Scientist: What is the starting design, and how does it sit on its target?

Colleague: It is a 68-residue helical minibinder against an octanoyltransferase from Bacillales. All structures and binding outcomes here are computed, not measured.

Scientist: The target sequence I have is: MFAVERLGKVPYMETWDKQKELVKQIDQGLIPNQLLLLEHPHTITMGRGSHVENLLFSKEQYEQQGIRVVEIDRGGDVTYHGPGQLVGYPIFFLGEGNYDAHSYLRSLEEVLIRTLKHWGIEAGRKEPYTGAWVGDVKIAAIGVKFNRGRTRRGYITSHGFALNVNTDLRYFNMIIPCGIQEYGVTSMEKLLGQKVDLNEVMDQVVKSFQDVFGWDLVKN

And the starting binder is: MTAEEFSKEYQETFLKVFPFMMNTFEKYTKEQQKILYDLARETKKEKNPQYKLELLQKLYGLQIYFLQ

Here is the predicted structure of the unmutated complex.
Amino acid sequence: MFAVERLGKVPYMETWDKQKELVKQIDQGLIPNQLLLLEHPHTITMGRGSHVENLLFSKEQYEQQGIRVVEIDRGGDVTYHGPGQLVGYPIFFLGEGNYDAHSYLRSLEEVLIRTLKHWGIEAGRKEPYTGAWVGDVKIAAIGVKFNRGRTRRGYITSHGFALNVNTDLRYFNMIIPCGIQEYGVTSMEKLLGQKVDLNEVMDQVVKSFQDVFGWDLVKN
Amino acid sequence: MTAEEFSKEYQETFLKVFPFMMNTFEKYTKEQQKILYDLARETKKEKNPQYKLELLQKLYGLQIYFLQ
Repeated sequence: MFAVERLGKVPYMETWDKQKELVKQIDQGLIPNQLLLLEHPHTITMGRGSHVENLLFSKEQYEQQGIRVVEIDRGGDVTYHGPGQLVGYPIFFLGEGNYDAHSYLRSLEEVLIRTLKHWGIEAGRKEPYTGAWVGDVKIAAIGVKFNRGRTRRGYITSHGFALNVNTDLRYFNMIIPCGIQEYGVTSMEKLLGQKVDLNEVMDQVVKSFQDVFGWDLVKN
Repeated sequence: MTAEEFSKEYQETFLKVFPFMMNTFEKYTKEQQKILYDLARETKKEKNPQYKLELLQKLYGLQIYFLQ
């Protein structure tokens, strides 16, 4: 079973703090599994090891243009979140048995692929990368963390996916990913030629989670 | 150039560069995009205020030149 919370547009740091708290509560058995569905304001996130050299402009210049720059405590690339991008954070307890990390990542990809199919978008996987892909362009990114349970035997997940629904893709031009620029990005809006109702996408994401994980939705 | 004059002129030039990155970047070839990214990175690394401004002005000029 899992509960869904739709948060609207929320600053990145507030939802990162919320995820940490939910991980603790789920580890303690106080609440069911949680799926957070939200958007962020214009935000560039950067990993600890990839500081300002991966940005085209200074933090001050980005912020002057309404783009918040946030340093997060993980390795990895610079990325973008903003209005029109559906962000999903599944905070799930896994492994009161053996839930395999590969299986979880593949399940998130399957959720996204099934969701996109509802709009006739044939998304797939692209080895060796994670995420959802339409041909050679990425439509959704996936990045997760497995937090070891301190009270329960298993893991609690955090982070999740970012699906470009109505994302202003021009903002991806403002960052230099890991020195490699082989692949572009796309969105549901770009592929369909019109804006998509984000609430309808959220509804389909929830349905796809139920189908892929075989879990019932908890009544709010 | 004083620090204040540099800051003002650099800011004015940045405001010309930024819209091309937002609105026009997708029209450039992959090779042109790489040139613009490399120049932006070089501009950011430059510590001499006058050279930094000249690099940013060059970036703006190339953004226009590549449209021709």

Colleague: On the binder's first helix, Phe14 and Phe18 lie against target Phe57 and Gln65, while Phe18, Met21 and Met22 gather around target Met174. Binder Gln11, Asn23 and Glu26 hydrogen-bond to target Gln64, Arg170 and Asn173, respectively. From the second helix, Tyr37, Arg41 and Lys44 reach the target loops carrying Leu56 and Ile176. We'll call the best design so far the template, beginning with this one.

Scientist: Do Phe14His and Tyr37Leu together weaken or strengthen the grip?

Colleague: They are predicted to weaken it greatly. In the template, Phe14 rests on target Phe57, Gln61 and Gln65, while Tyr37 meets target Leu56, Ile176 and Gln181 and hydrogen-bonds to the Asn173 backbone. Histidine is more polar than phenylalanine, and leucine lacks tyrosine's hydroxyl. Either could hurt, but the mutant has no reliable placement to inspect.

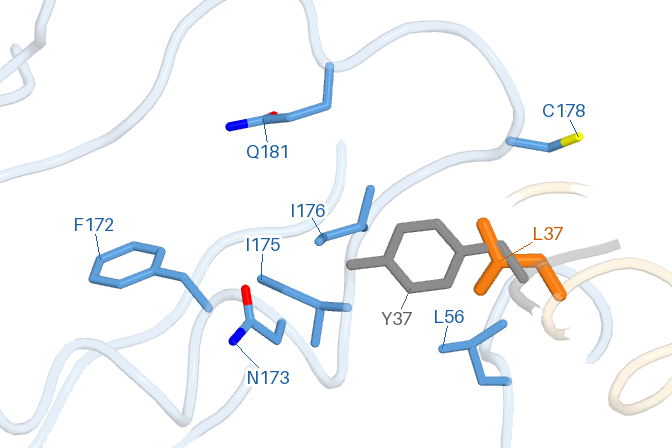
Binder Tyr37Leu near target Leu56, Asn173 and Ile176, with the old side chain gray, the new one orange and target residues blue. Dashes in these pictures mark polar contacts in a single prediction; the text counts only contacts that most of the models share.

Scientist: Should I expect Met21His to leave binding intact, or change it?

Colleague: Expect a change, much for the worse. Binder Met21 lies against target Met174 and makes a backbone hydrogen bond to target Asn173. With histidine, no convincing complex emerges. A rigid, polar ring probably substitutes poorly for a flexible, greasy chain here.

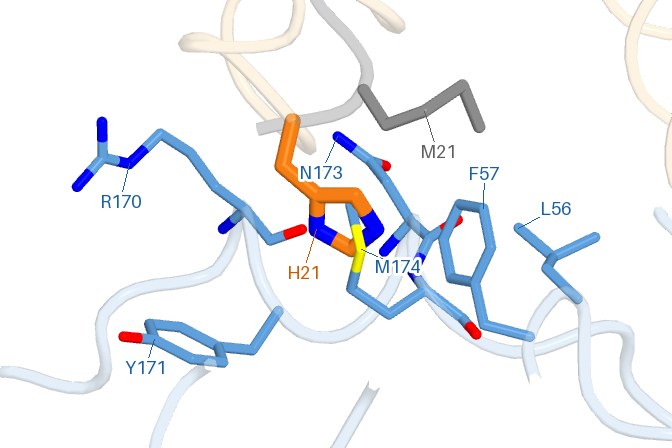
Binder Met21His, overlaid on the template's pose, near target Phe57, Asn173 and Met174.

Scientist: Is the Gln11Lys mutant a stronger binder?

Colleague: No, it is predicted to bind about as well, so the template stays. Binder Gln11 hydrogen-bonds to target Gln64, which lysine only grazes, and binder Phe18 loses contact with target Phe57. That particular hydrogen bond seems dispensable.

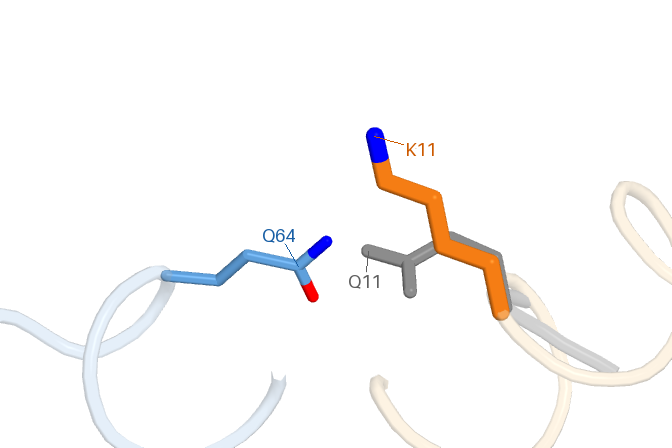
Binder Gln11Lys beside target Gln64.

Scientist: Should I expect Ala40Met to boost binding?

Colleague: No, expect a decline. Binder Ala40 hardly reaches target Leu56, whereas methionine settles against it. Binder Met21 and Lys44 also gain packing with target Asn173 and Leu55, respectively. These contacts don't explain the decline, but they show that touching more of the target needn't help.

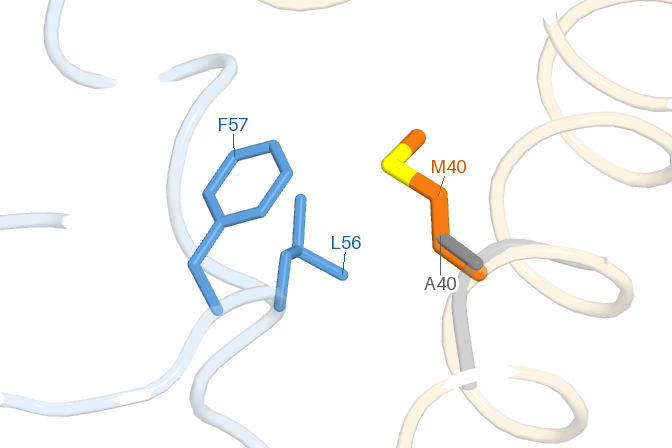
Binder Ala40Met beside target Leu56 and Phe57.

Scientist: How's binding affected by Gln11Val with Ala40Met?

Colleague: Very negatively, in the prediction, and the binder has no dependable position. Valine cannot make Gln11's side-chain hydrogen bond to target Gln64, and its branching suits helices poorly. Ala40Met alone costs less, so valine probably adds harm, though lysine's result suggests the missing bond isn't the whole reason.

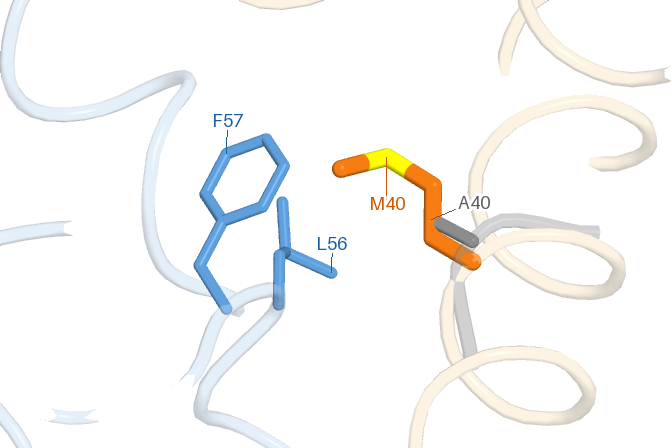
The Ala40Met replacement of this double mutant, with target Leu56 and Phe57.

Scientist: Does Gln11Lys with Phe14Asn loosen or tighten the grip?

Colleague: It sharply loosens the predicted grip, leaving the bound arrangement uncertain. Gln11Lys alone is tolerated, which points to Phe14Asn. A small amide presumably cannot cover target Phe57, Gln61 and Gln65 as the binder's aromatic ring does.

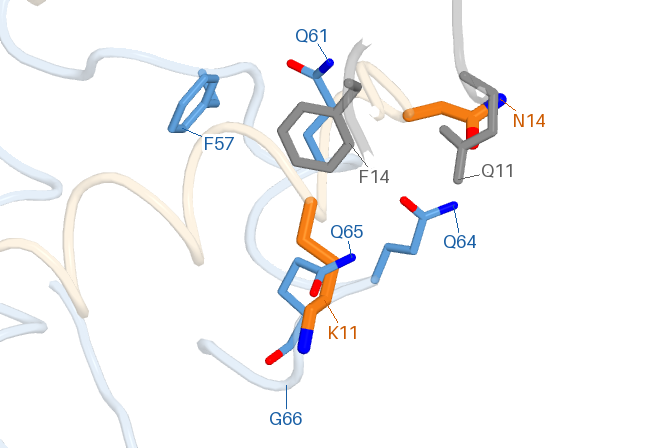
Binder Phe14Asn and Gln11Lys, overlaid on the template's pose, near target Phe57, Gln61, Gln64 and Gln65.

Scientist: Would Met22Leu leave binding intact, or change it?

Colleague: It is predicted to change it for the better, and this mutant becomes the template. Binder Met22 touches target Arg170, Tyr171 and Met174. Leucine keeps only the first two, and binder Met21 loses its backbone hydrogen bond to target Asn173. The contacts therefore don't explain the gain. Perhaps leucine, which favors helices and is less flexible, costs less to hold in place.

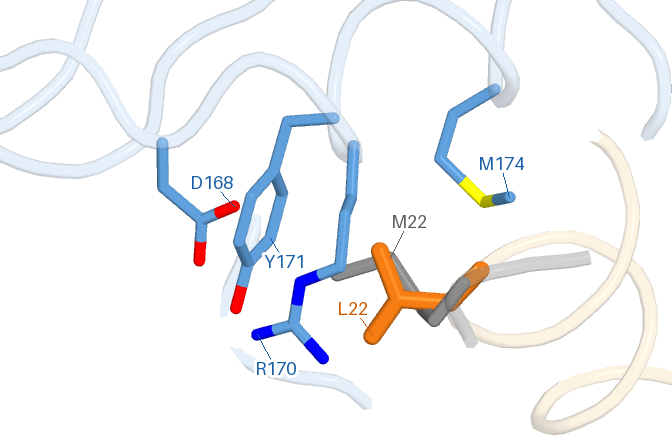
Binder Met22Leu beside target Arg170, Tyr171 and Met174.

Scientist: Is the mutant with Gln11Thr and Phe14His a stronger binder?

Colleague: No, it is computed to be far weaker, with no trustworthy docking. Threonine shortens the binder side chain that reaches target Gln64, and histidine brings polarity to the ring facing target Phe57. Every Phe14 replacement so far accompanies a large loss, although none comes alone.

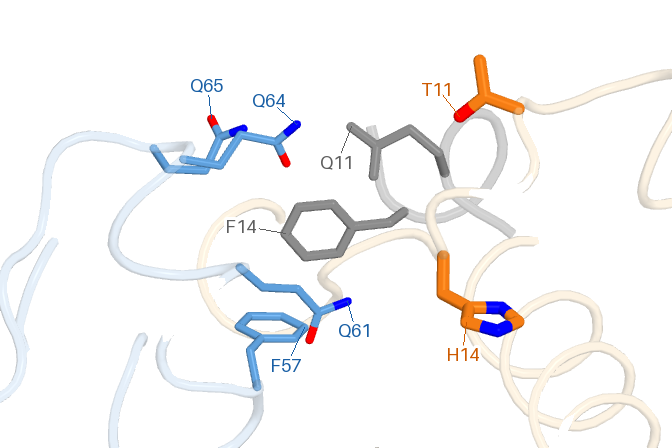
Binder Phe14His and Gln11Thr, overlaid on the template's pose, near target Phe57, Gln61, Gln64 and Gln65.

Scientist: Should Glu26Lys with Arg41Asn boost binding?

Colleague: No, expect a steep decline. In the template, Glu26 hydrogen-bonds to target Asn173 and Arg41 leans on target Ile176. One replacement reverses a charge, and the other removes a charge and shortens the chain. The mutant cannot be placed reliably, and the two effects can't be separated.

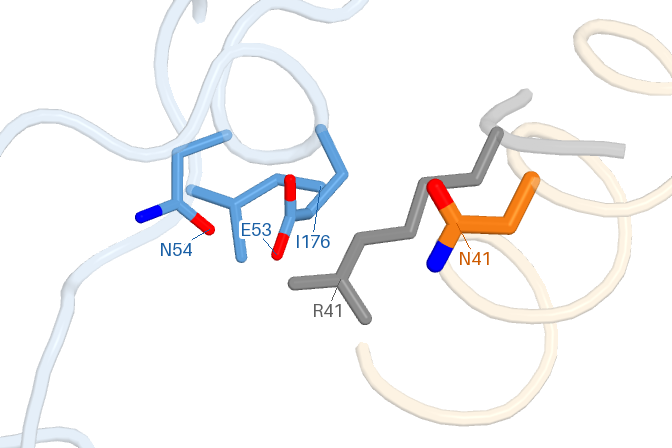
Binder Arg41Asn, overlaid on the template's pose, near target Glu53, Asn54 and Ile176.

Scientist: How's binding affected by Gln11Arg with Leu22Trp?

Colleague: Negatively, by a wide predicted margin, and no clear binding mode remains. Binder Leu22 fits against target Arg170 and Tyr171, where tryptophan may be too bulky. Arginine also replaces the binder's partner for target Gln64, so it could share the blame.

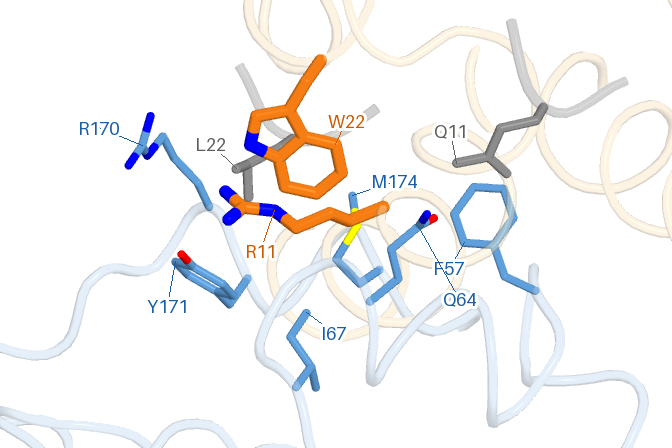
Binder Leu22Trp and Gln11Arg, overlaid on the template's pose, near target Gln64, Arg170 and Tyr171.

Scientist: Does Gln11Glu with Leu22Trp weaken or strengthen the grip?

Colleague: It greatly weakens the modelled grip, again without a settled complex. The charge offered to target Gln64 is now the opposite one, yet the outcome is alike. That casts suspicion on the shared tryptophan crowding target Arg170 and Tyr171, without isolating it.

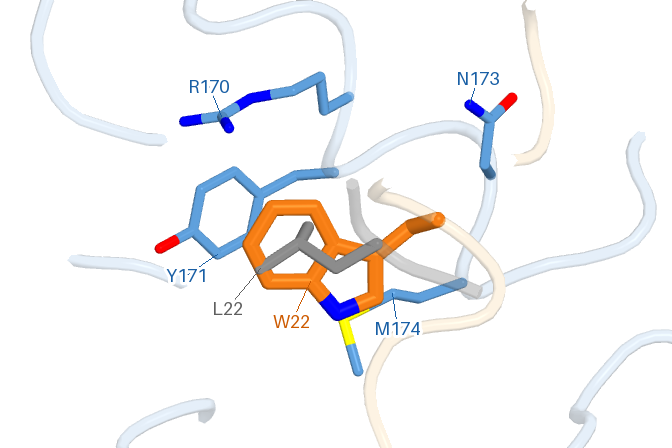
Binder Leu22Trp near target Arg170, Tyr171, Asn173 and Met174.

Scientist: Should I expect Phe25Tyr to preserve binding, or change it?

Colleague: Expect a change for the worse. Binder Phe25 rests on target Asn173, and tyrosine keeps that contact while also reaching target Ile176. Binder Met21 gains target Phe57, and binder Leu22 gains a backbone hydrogen bond to target Asn173. However, binder Tyr37 and Arg41 both lose target Ile176, and binder Val17 loses target Phe57. The added hydroxyl may displace more useful packing than it supplies.

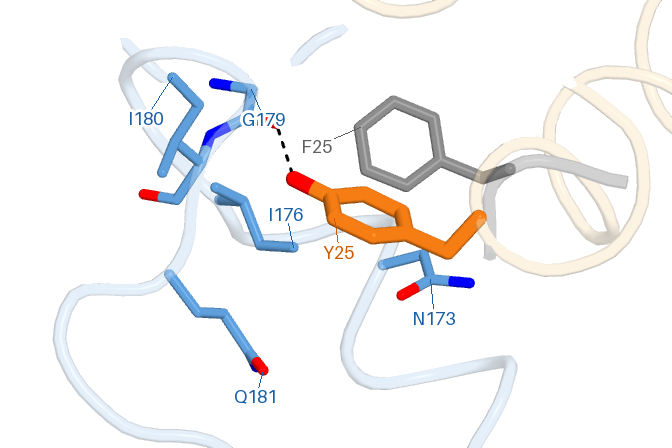
Binder Phe25Tyr near target Asn173, Ile176 and Gln181.

Scientist: Is the mutant with Leu22Met and Ala40Glu stronger?

Colleague: No, it is predicted to be much weaker, with no credible placement. Methionine merely restores the starting residue facing target Arg170 and Tyr171, and the starting design does dock, so Ala40Glu is the likelier cause. A carboxylate beside the target's hydrophobic Leu56 would probably shed water without gaining a partner.

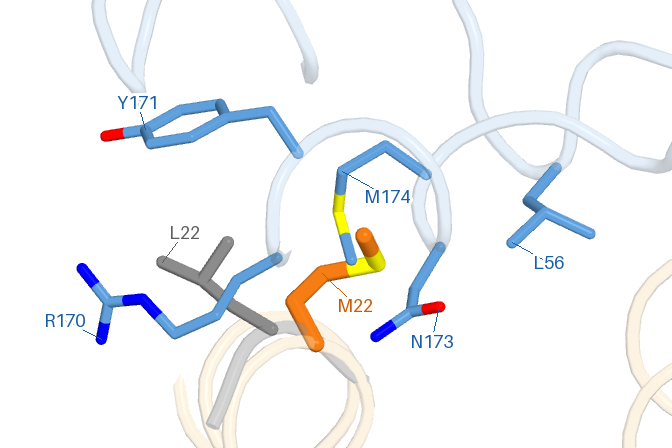
Binder Leu22Met, overlaid on the template's pose, near target Arg170, Tyr171 and Met174.

Scientist: Can I expect a boost from Phe25Leu with Glu26Asp?

Colleague: No, expect a decline. Leucine still lies against target Asn173, as binder Phe25 does. Aspartate, though, loses Glu26's hydrogen bond to that residue and finds no lasting contact. It keeps the charge but is one carbon shorter, so reach may matter, although losing the aromatic ring could contribute too.

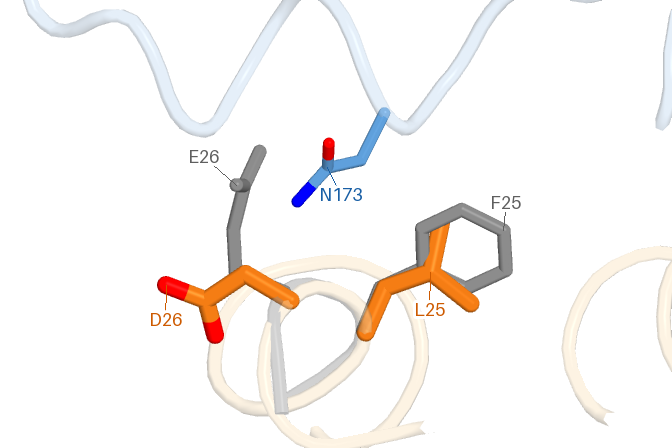
Binder Phe25Leu and Glu26Asp beside target Asn173.

Scientist: How's binding affected by Phe18Leu with Met21Phe?

Colleague: Very negatively, according to the prediction, which offers no dependable geometry. Binder Phe18 spans target Phe57, Gln65 and Met174, and binder Met21 shares that methionine. Both replacements remain hydrophobic, so this patch appears to need the appropriate shape as well as greasiness. Either change could be responsible.

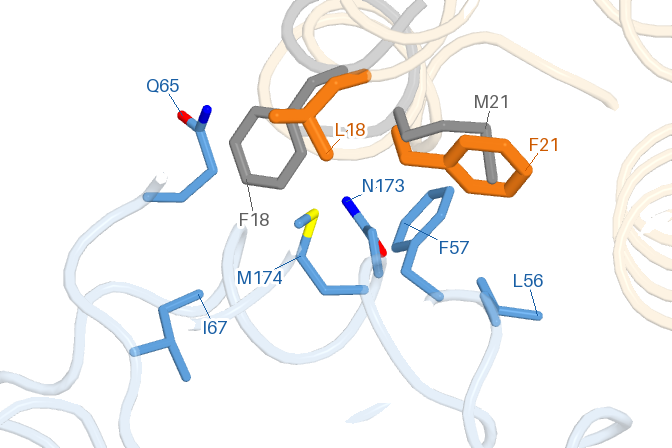
Binder Phe18Leu and Met21Phe near target Phe57, Gln65 and Met174.

Scientist: Do Phe6Ile and Tyr37Gln weaken or strengthen the grip?

Colleague: They strengthen the predicted grip, and both enter the template. Binder position 6 makes no persistent target contact with either side chain. Gln37 keeps tyrosine's packing against target Leu56 and Ile176, but gives up target Pro177 and the hydrogen bond to the Asn173 backbone. Those losses don't account for an improvement, and neither replacement can take the credit alone.

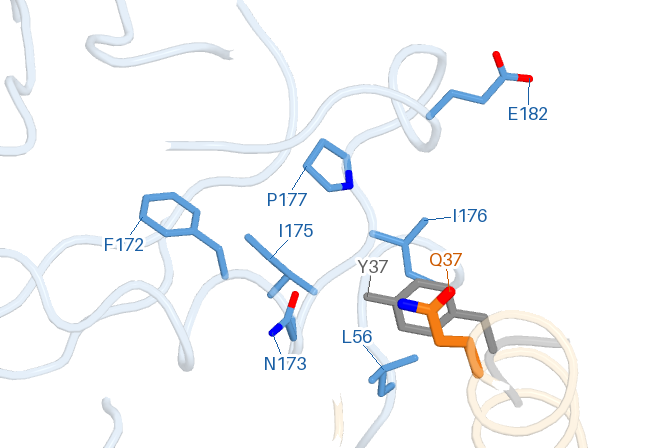
Binder Tyr37Gln near target Leu56, Asn173, Ile176 and Pro177.

Scientist: Does Leu56Met, on the binder's third helix, leave binding intact or change it?

Colleague: It is expected to leave it intact, and the template is unchanged. The binder's own Leu56 has no stable contact with the target, and methionine just brushes target Gln61. Binder Arg41 gains a hydrogen bond to the backbone of target Glu53, while binder Ala40 loses its contact with target Leu56. These shifts may cancel or simply matter little.

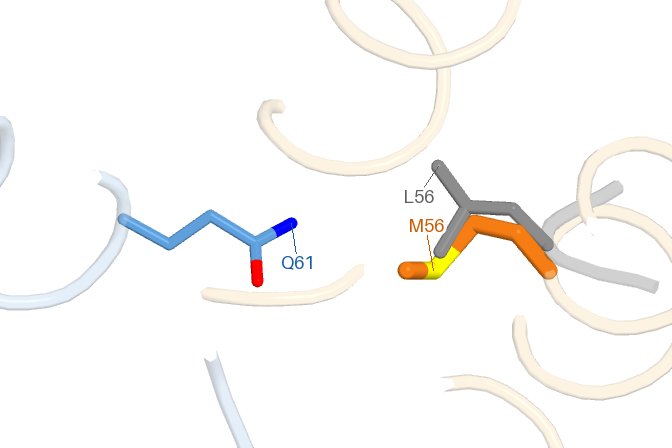
Binder Leu56Met beside target Gln61.

Scientist: Is the mutant with Gln11Asn and Leu56Met a stronger binder?

Colleague: Yes, it is predicted to be stronger, and both replacements are kept. Asparagine preserves the hydrogen bond to target Gln64 with a shorter side chain, while binder Met56 again only skims target Gln61. Binder Tyr10 gains a hydrogen bond to that same Gln61, and binder Met21 and Ala40 gain packing against target Phe57. Since Leu56Met alone changes little, asparagine probably makes the difference, by itself or with the methionine, perhaps by letting the binder sit closer.

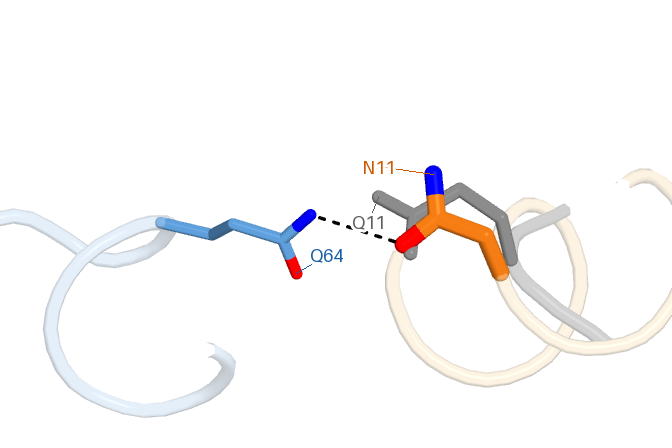
Binder Gln11Asn beside target Gln64.

Scientist: Which design comes out best overall?

Colleague: The one carrying Phe6Ile, Gln11Asn, Met22Leu, Tyr37Gln and Leu56Met. It is predicted to bind far better than the start, and its interface is modelled with confidence. Its sequence is: MTAEEISKEYNETFLKVFPFMLNTFEKYTKEQQKILQDLARETKKEKNPQYKLELMQKLYGLQIYFLQ

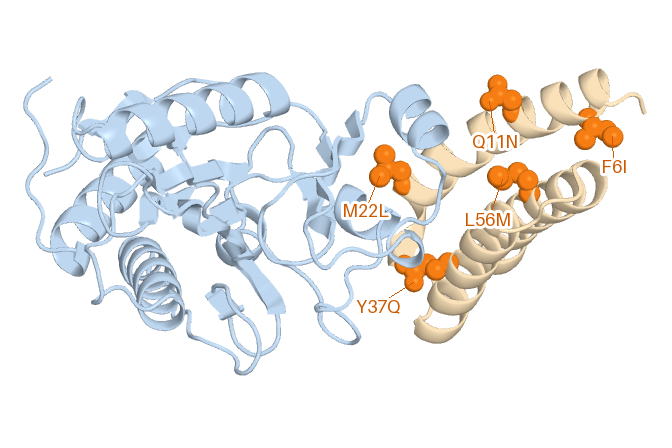
The whole final complex, with the target pale blue, the binder pale orange and side chains that differ from the start as orange spheres.

Scientist: So what does this target want from a binder?

Colleague: The predictions favor a closely fitted hydrophobic center over target Phe57 and Met174, built from the binder's aromatic Phe14 and Phe18, flexible Met21 and neighboring Val17. They prefer leucine at binder position 22, against target Arg170 and Tyr171, and a small alanine at 40, against target Leu56 and Phe57.

Around that center, they favor polar side chains of suitable reach: binder Asn11 for target Gln64, and binder Glu26 for target Asn173, with Phe25 packed alongside. Binder Gln37 and Arg41 cover target Leu56 and Ile176. Binder Tyr10, Asn23 and Lys44 add hydrogen bonds to target Gln61, Arg170 and the Val52 and Leu55 backbones, respectively, though no mutant tests them.

On the binder, the predictions disfavor histidine at 21, tyrosine at 25, and bulk or negative charge at 40. With less certainty, because the replacements come in pairs, they also argue against polar residues at 14, tryptophan at 22, shortening or reversing the charge of Glu26, and moving the aromatic ring from 18 to 21.